# Fitting an antibody to FeoA1

The target is FeoA1 from Rhodospirillales, a member of the FeoA family of small proteins associated with bacterial ferrous iron uptake. The site we are examining spans beta strands, a neighboring helical surface and the loops around them.

Target sequence: MTHQELDGIVTLADLLPSQEAEIVRIETDDTVFKRRMQSLGVVLGTRVSLHRSAPLGDPRIYTLMGYSLGLRNAEARQIRVRVK

Our binder is an antibody Fv, which starts as: VH: QVQLQESGPGLVKPSETLSLTCTVSGGSIDDWLYSWGWIRQPPGKGLEWIGSILSTDLTTYNPSLKSRVTISVDTSKNQFSLKMNSMTAADTAVYYCARIDPDEDDSFVFFFGHLFSYWGQGTLVTVSS VL: QSALTQPPSVSGAPGQRVAISCTGSSADIDGFNEVHWYQQLPRTAPKLLIYGDDKRASGVPDRFSGSQSGTSASLVITGLQPEDEADYFCQSFLIKKATWVFGTGTKVTVL

In silico complex, binder last:
Amino acid sequence: MTHQELDGIVTLADLLPSQEAEIVRIETDDTVFKRRMQSLGVVLGTRVSLHRSAPLGDPRIYTLMGYSLGLRNAEARQIRVRVK
Amino acid sequence: QVQLQESGPGLVKPSETLSLTCTVSGGSIDDWLYSWGWIRQPPGKGLEWIGSILSTDLTTYNPSLKSRVTISVDTSKNQFSLKMNSMTAADTAVYYCARIDPDEDDSFVFFFGHLFSYWGQGTLVTVSS
Amino acid sequence: QSALTQPPSVSGAPGQRVAISCTGSSADIDGFNEVHWYQQLPRTAPKLLIYGDDKRASGVPDRFSGSQSGTSASLVITGLQPEDEADYFCQSFLIKKATWVFGTGTKVTVL
């Protein structure tokens, strides 16, 4: 990535319902988690949106690459996105 | 046990719109966990996913069909529907509806819309003048 | 271009072993992309047989098994029975194309 405008960069867990964003990077020390997310298409430039939350707010359903993925908020906070 | 039944016309004229309905019994269509999909199979050929709807309002479509397909839900009737515009002879097929179950096998993620677990009996749609 | 390639047919005598391959690009099968298998008896709807590469659906006999290795997946039927004569389809999700795909289908004939 050539450079990064910090304005509008938040975590995936910070998205509001139906809000769209693009994946910037995964910031984690857990290499197993990072590889798993990358294999699911959580890579630079992937468009993602929050569809809805489970009744207690965790986990939440995200839509990317034409499919839906549930993530717990603890995992989603490790994924940086740029809000559109 | 959930059961699915397709209904709609068996004959459609070229260029017209196909409209099919799937009636769900033994379960609720607005259950948070499930997706509901349409799949078709031309006579003697393989299966093609058309599209699916998760949680009554999140639709996804096969990119090759997306421009002419709409899937919708009527929760009061426990039904979901397929509309496909601009039908041609190549669209002649058996059309199936299905419940698509989540795959919950991972410590990090829940996969929605992965397993075509229950299928309707199918309805043949012929496109002919 | 078809996304998941299967042999058009395989055959075996009762009691024999048959194997059905399901091949795509390494991005289609490799790693995260689990493969599912469906059985379609004549004039019936498909039925889930194997999911998550190797897990049998409820009621499926243990003579059916699935596996994935690198660029392909395999369905194996041991102890082949006359009632196993059917069409078999693999299925996976293509992340780069954002689409669900079924394999081309394999007819199993019991001799």

Every structure here is a computed prediction, and every effect on binding is judged from those models rather than measured. Numbering is sequential along each chain. Each mutant is built on the best design so far, the incumbent, and compared with it.

## The CDR-H3 loop

With heavy-chain Phe108 to Gly and Phe112 to Tyr, does the antibody bind better or worse than the starting design? Better, by prediction, and both swaps are kept.

The starting design has no reliable placement on the target, so there are no old contacts to compare. Now heavy-chain Tyr112 lies against the target's Ile61, Ser68, Leu69 and Gly70, and its backbone hydrogen-bonds to that of Ser68. Heavy-chain Gly108 makes no lasting contact. Glycine may let the loop bend into place, but we cannot credit either swap alone.

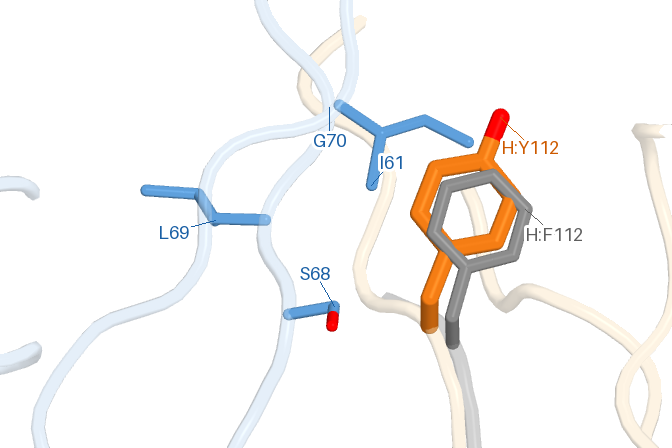
Heavy-chain Phe112 to Tyr beside Ile61, Ser68, Leu69 and Gly70, with the old side chain gray, the new one orange and target residues blue. Dashes in these pictures mark polar contacts in a single prediction; the text goes by what most predictions agree on, which may be fewer bonds.

Are heavy-chain Phe110 to Arg and Phe111 to Leu, with light-chain Phe93 to Met, likely to hurt the interaction? Yes, predicted binding suffers, and the incumbent stays.

In the incumbent, heavy-chain Phe110 rests on the target's Pro59, Gly70 and Arg72, heavy-chain Phe111 on Leu40 and Leu69, and light-chain Phe93 on Tyr67. The mutant cannot be placed with confidence. Losing these rings may cost packing, and the new arginine may be repelled by the target's Arg72.

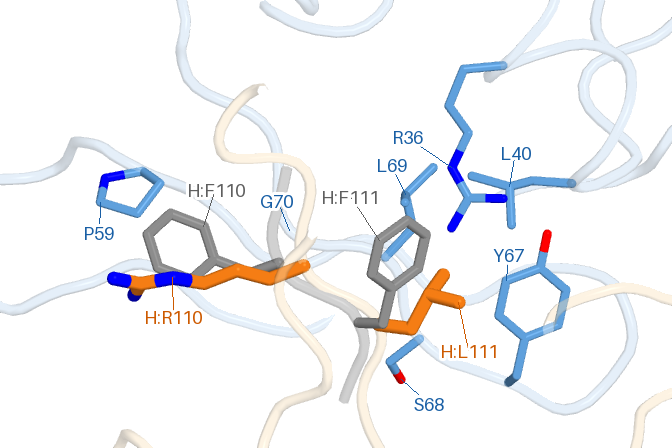
Heavy-chain Phe110 to Arg and Phe111 to Leu, with target Leu40, Pro59, Leu69 and Gly70.

Does a mutant with heavy-chain Ser107 to Leu, Val109 to Ile and Phe110 to Trp retain, exceed or fall short of the incumbent's binding? It is predicted to exceed it, and becomes the incumbent.

The serine only grazes the target's Glu75, whereas leucine settles against Val32 and Arg36. Heavy-chain Ile109 keeps the target's Met37 and Leu71 and trades Leu69 for Phe33. Heavy-chain Trp110 preserves a backbone hydrogen bond with Gly70. Better nonpolar coverage of the helix plausibly outweighs a lost hydrogen bond from heavy-chain Ser55 to the target's Arg52.

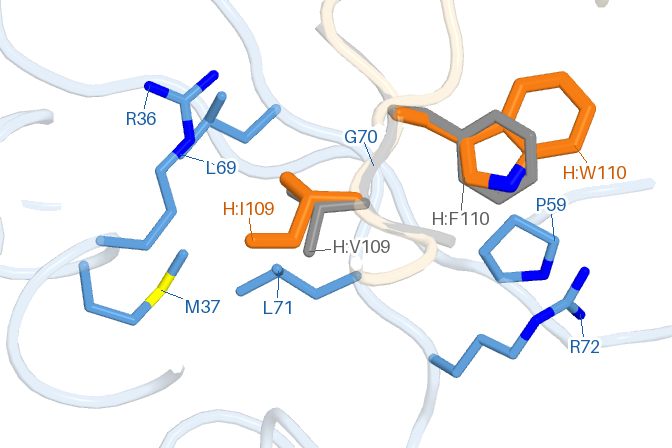
Heavy-chain Val109 to Ile and Phe110 to Trp, with target Met37, Pro59, Gly70 and Leu71.

## The strand and helix surfaces

Do heavy-chain Leu58 to Val and light-chain Phe93 to Tyr improve binding? No, they make predicted binding worse, and we drop them.

Valine still meets the target's His51, and tyrosine keeps the contact with Tyr67 while adding a hydrogen bond to the backbone of Met65. However, heavy-chain Asp57 loses its salt bridge with the target's Arg52. The new bond may not repay that loss.

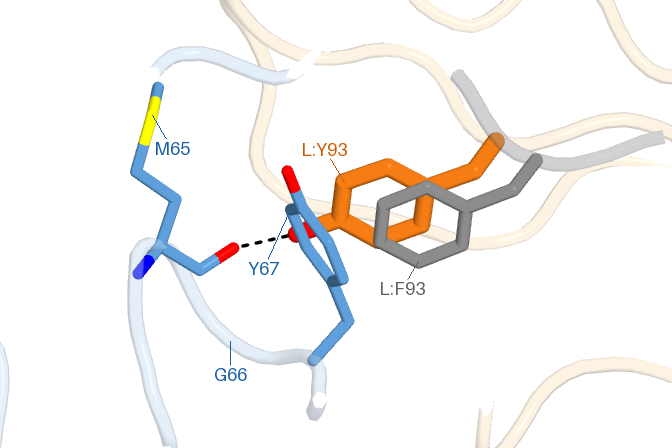
Light-chain Phe93 to Tyr, with target Met65, Gly66 and Tyr67.

Do heavy-chain Ser55 to Gly and Ile109 to Asn strengthen or weaken the complex? They weaken it in the model, so the incumbent stands.

Glycine gives up the serine's hydrogen bond and packing with the target's Arg52. Asparagine leaves the patch of Phe33, Met37 and Leu71 for Glu75, as we might expect of a polar amide offered a greasy surface. Heavy-chain Leu107 also slips off the target's Arg36. Either swap could be responsible.

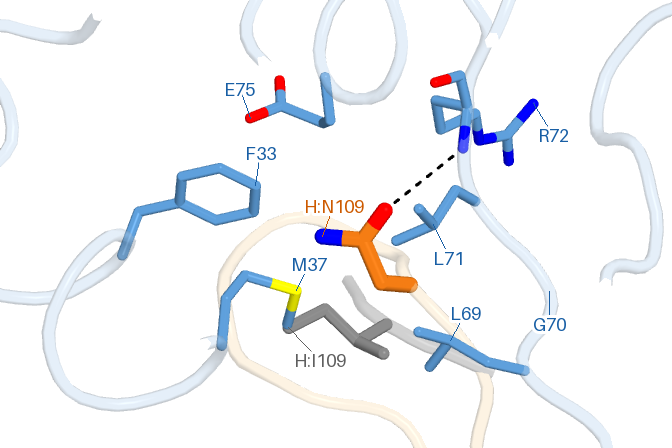
Heavy-chain Ile109 to Asn, with target Phe33, Met37, Leu71 and Glu75.

What about heavy-chain Phe111 to Ile alone: better or worse? Better; predicted binding improves, and the swap is carried forward.

Phenylalanine presses against the target's Leu40 and Leu69, while isoleucine only brushes them, along with Arg36 and Ser68. The gain belongs to this swap, yet the contacts do not explain it. Perhaps a smaller, branched side chain lets the loop sit more comfortably.

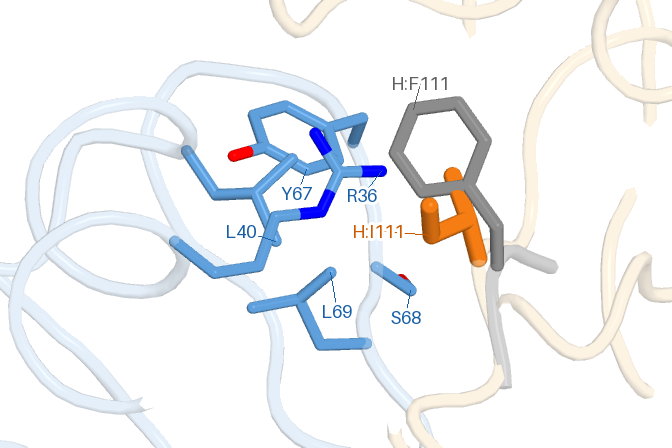
Heavy-chain Phe111 to Ile, with target Arg36, Leu40, Ser68 and Leu69.

Would you expect heavy-chain Leu58 to His and Leu107 to Phe to hurt? Yes, they are predicted to, and neither is kept.

Histidine retains the leucine's contact with the target's His51 but loses Thr63. Phenylalanine adds Phe33 to the existing contacts with Val32 and Arg36. Meanwhile, heavy-chain Ser55 comes away from the target's Arg52, and heavy-chain Asp57 loses a hydrogen bond to His51. The losses around CDR-H2 may outweigh the ring's extra reach.

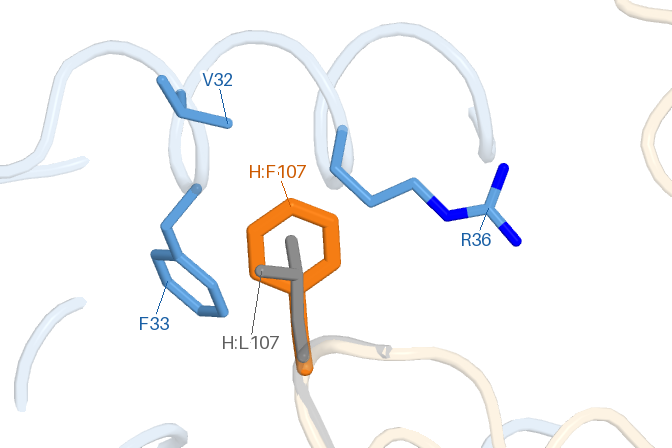
Heavy-chain Leu107 to Phe, with target Val32, Phe33 and Arg36.

Take heavy-chain Trp32 to Val and Ile111 to Asp, with light-chain Phe32 to Ser: does this mutant match, exceed or fall short of the incumbent? Its predicted binding falls far short, and we discard it.

No dependable binding arrangement remains. In the incumbent, the tryptophan covers the target's Ala54, Pro55, Pro59 and Ile61, and the light-chain phenylalanine skims Ser39. Valine probably cannot span the tryptophan's patch, and aspartate would bring a charge beside the target's Leu40 and Leu69, where shedding its water should be costly.

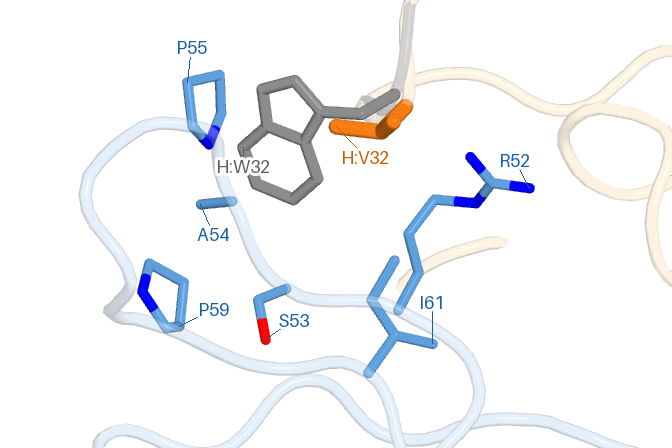
Heavy-chain Trp32 to Val, laid onto the earlier design's pose, with target Ala54, Pro55, Pro59 and Ile61.

## CDR-H2 and the surrounding loops

Do heavy-chain Ser55 to Asp and light-chain Ile95 to Leu improve binding? Yes, according to the prediction, and this mutant takes over.

Where serine leans on the target's Arg52, aspartate hydrogen-bonds to His51, a good partner for a carboxylate. On the light chain, a faint touch on the target's Ser39 and Met65 becomes packing against Gly41 and Met65, perhaps because leucine branches farther from the backbone. Heavy-chain Leu54 loses contact with His51. Either swap, or both, may supply the gain.

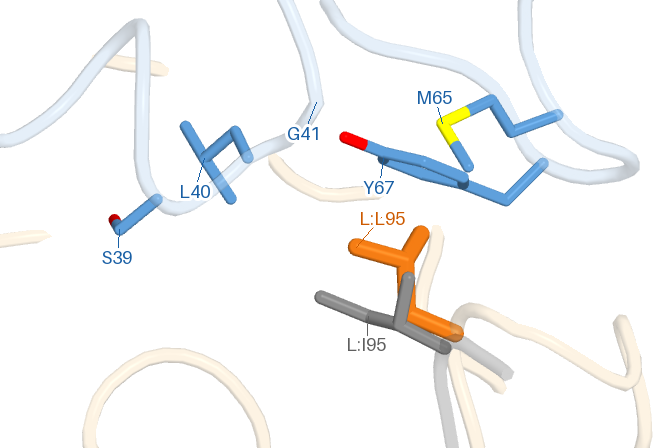
Light-chain Ile95 to Leu, with target Ser39, Gly41 and Met65.

Is the complex strengthened or weakened by heavy-chain Trp32 to Leu and Leu58 to Gln? Weakened, as modelled, so we keep the incumbent.

Glutamine adds hydrogen bonds to the target's His51 and Thr63. But the leucine replacing tryptophan abandons Pro55 and Ile61 and scarcely reaches Arg52, while heavy-chain Leu54 also loses Ile61. Hydrogen bonds that compete with water may be poor compensation for uncovering a nonpolar patch.

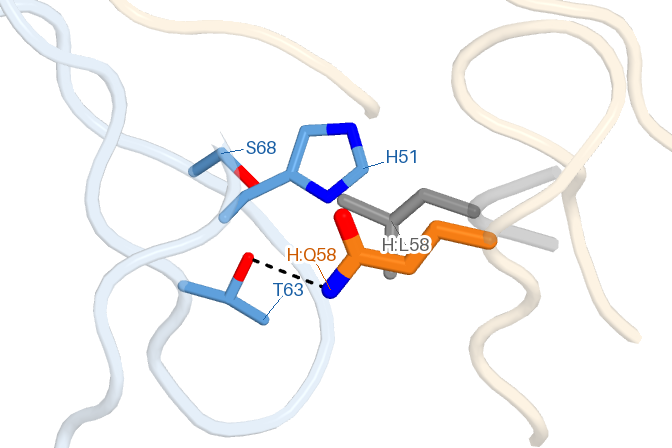
Heavy-chain Leu58 to Gln, with target His51, Thr63 and Ser68.

Does a mutant with heavy-chain Leu58 to Glu, Leu107 to Ile and Gly108 to Leu bind better or worse? Far worse, by prediction, and it is set aside.

Glutamate hydrogen-bonds to the target's His51, but the antibody shifts. Heavy-chain residue 107 leaves the target's Val32 and Arg36 for glancing contacts around Arg72. The new leucine lies on Arg36 and Leu69, and the glycine's backbone hydrogen bond to Arg72 disappears. Heavy-chain Ile109 also loses the target's Phe33. The loop may need glycine's flexibility, though this mutant does not isolate that.

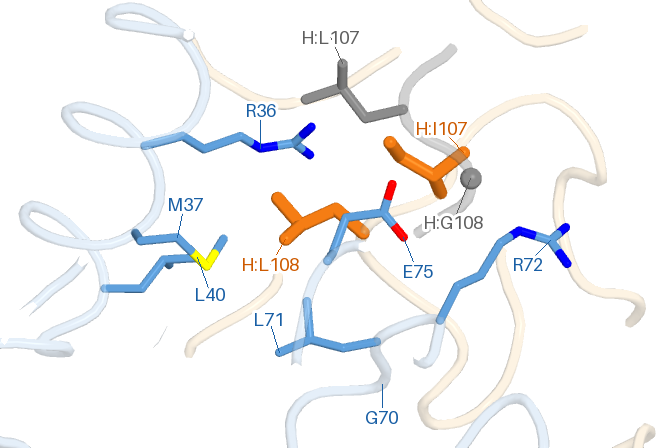
Heavy-chain Leu107 to Ile and Gly108 to Leu, with the old binder laid onto the new pose, near target Arg36, Leu71, Arg72 and Glu75.

## The light-chain face and the heavy-chain loops

Are light-chain Glu34 to Asp and Phe93 to Leu likely to hurt? No, predicted binding stays about the same, and the incumbent remains.

The shorter acid preserves the salt bridge with the target's Arg36. Leucine still meets Tyr67 and also reaches Leu40 and Met65. Conserving charge at one position and nonpolar character at the other seems sufficient, though the added contacts bring no clear gain.

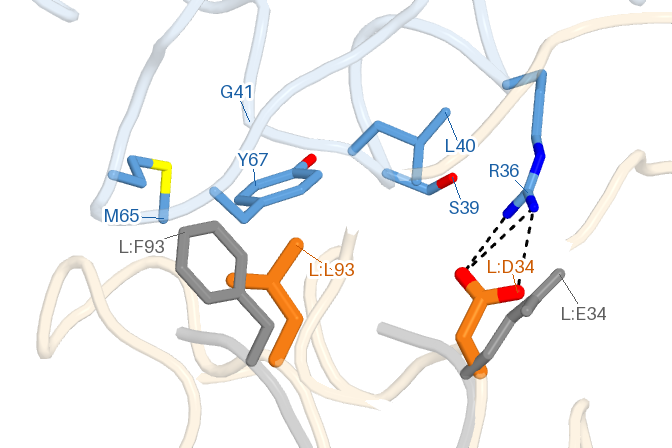
Light-chain Phe93 to Leu and Glu34 to Asp, with the old binder laid onto the new pose, near target Arg36, Leu40, Met65 and Tyr67.

With heavy-chain Leu107 to Ile and Tyr112 to Asp, do we retain, exceed or fall short of the incumbent's binding? We fall far short in the prediction, and keep neither swap.

Aspartate maintains the backbone hydrogen bond with the target's Ser68 but loses the tyrosine's packing against Ile61 and Leu69. Isoleucine meets Phe33 in place of Val32 and Arg36. Backbone pairing apparently needs support from the side chains around it.

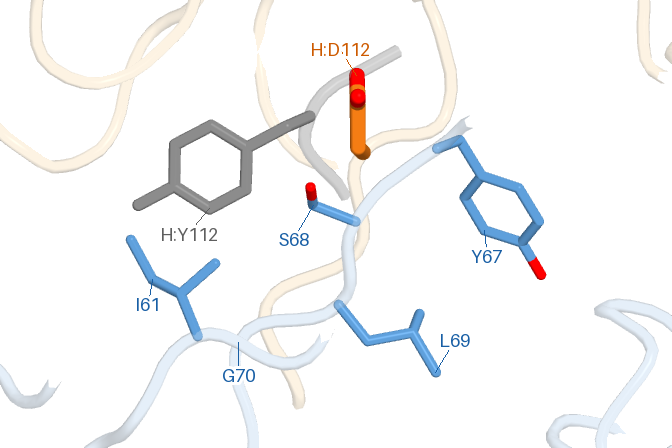
Heavy-chain Tyr112 to Asp, with target Ile61, Ser68 and Leu69.

Does heavy-chain Thr56 to Arg improve binding? No, computed binding worsens, and threonine stays.

Neither side chain holds a contact with the target. Heavy-chain Trp32 and Leu54 gain backbone hydrogen bonds to the target's Arg52, while that leucine loses Ile61. The cause is unclear, but may be an indirect rearrangement or added positive charge in a loop facing Arg52.

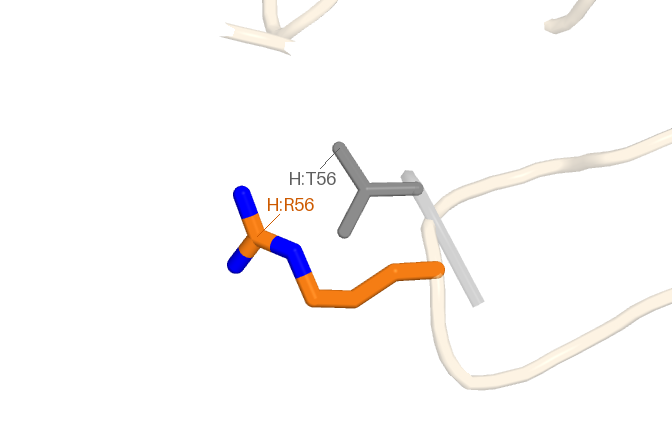
Heavy-chain Thr56 to Arg, with the old binder laid onto the new pose and no target residue near enough to draw.

Do light-chain Phe32 to Ala and Leu95 to Ile strengthen or weaken the complex? They are predicted to weaken it, so the incumbent holds.

Phenylalanine rests on the target's Leu40, whereas alanine meets Ser39. The restored isoleucine contacts Leu40, Met65 and Tyr67 but gives up Gly41. This fits a preference for leucine at light-chain 95, although losing the aromatic ring could equally explain it.

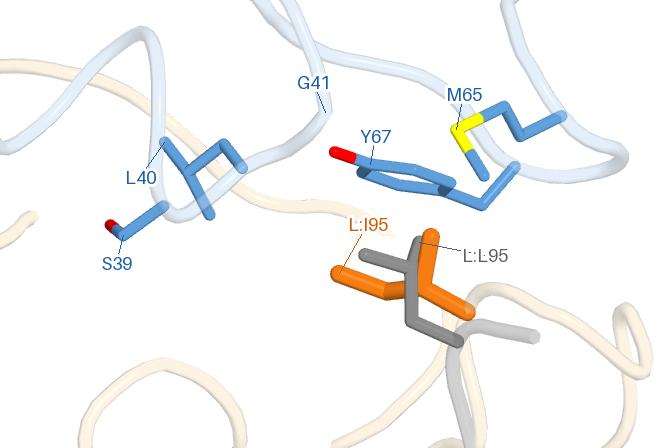
Light-chain Leu95 to Ile, with target Leu40, Gly41, Met65 and Tyr67.

Is binding better or worse with light-chain Gly31 to Leu and Ala98 to Asp? Neither; it is predicted to be about the same, and the swaps are not adopted.

Light-chain position 31 has no stable target contact either way. Aspartate turns the alanine's slight touch on the target's Met65 into packing and hydrogen-bonds to the backbone of Gly66. That bond may simply replace one to water.

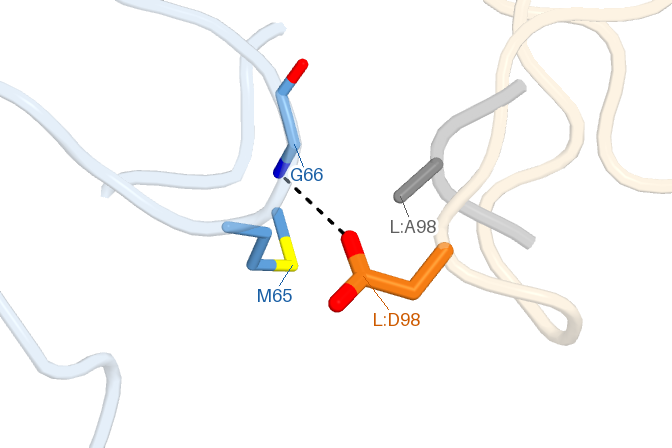
Light-chain Ala98 to Asp, with target Met65 and Gly66.

## The whole interface

The best design carries heavy-chain Asp55, Leu107, Gly108, Ile109, Trp110, Ile111 and Tyr112, plus light-chain Leu95. Its predicted binding is far better than the starting design's, with moderate confidence in the modelled interface.

Its sequence is: VH: QVQLQESGPGLVKPSETLSLTCTVSGGSIDDWLYSWGWIRQPPGKGLEWIGSILDTDLTTYNPSLKSRVTISVDTSKNQFSLKMNSMTAADTAVYYCARIDPDEDDLGIWIYGHLFSYWGQGTLVTVSS VL: QSALTQPPSVSGAPGQRVAISCTGSSADIDGFNEVHWYQQLPRTAPKLLIYGDDKRASGVPDRFSGSQSGTSASLVITGLQPEDEADYFCQSFLLKKATWVFGTGTKVTVL

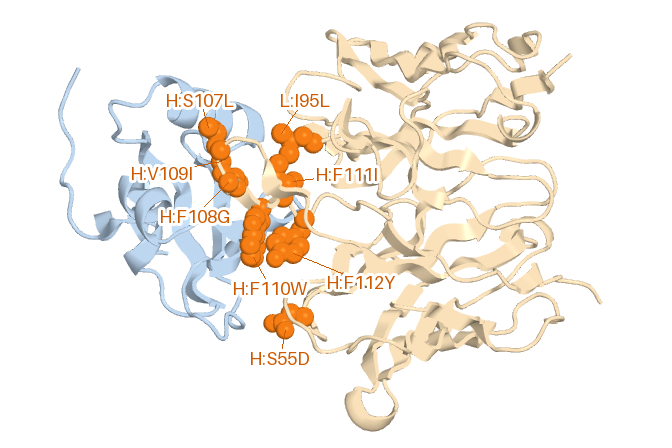
The final complex, with the target pale blue, the binder pale orange and side chains that differ from the start as orange spheres.

So what does FeoA1 want from a binder? The predictions favor a CDR-H3 whose backbone pairs with the target's Gly70 and Ser68 through aromatic residues at heavy-chain 110 and 112. Around these, they favor leucine at 107 against the helix, glycine at 108, isoleucine at 109 on the target's Phe33, Met37 and Leu71, and isoleucine at 111, which in the final model nestles against Leu40 and Leu69. Only that last gain is isolated by a single swap.

Around this core, the favored design offers acids: heavy-chain Asp55 to the target's His51, heavy-chain Asp57 to Arg52, heavy-chain Glu104 to Arg72, and both heavy-chain Asp105 and light-chain Glu34 to Arg36. Nonpolar cover comes from heavy-chain Trp32, Leu54 and Leu58, and light-chain Phe32, Phe93 and Leu95.

Mostly on the evidence of combined swaps, the predictions disfavor charged or small polar side chains at heavy-chain 109 to 112, bulk at 108, arginine at 56, and shrinking the aromatic residue at position 32 of either chain. They favor preserving nonpolar packing and salt bridges over trading them for extra hydrogen bonds.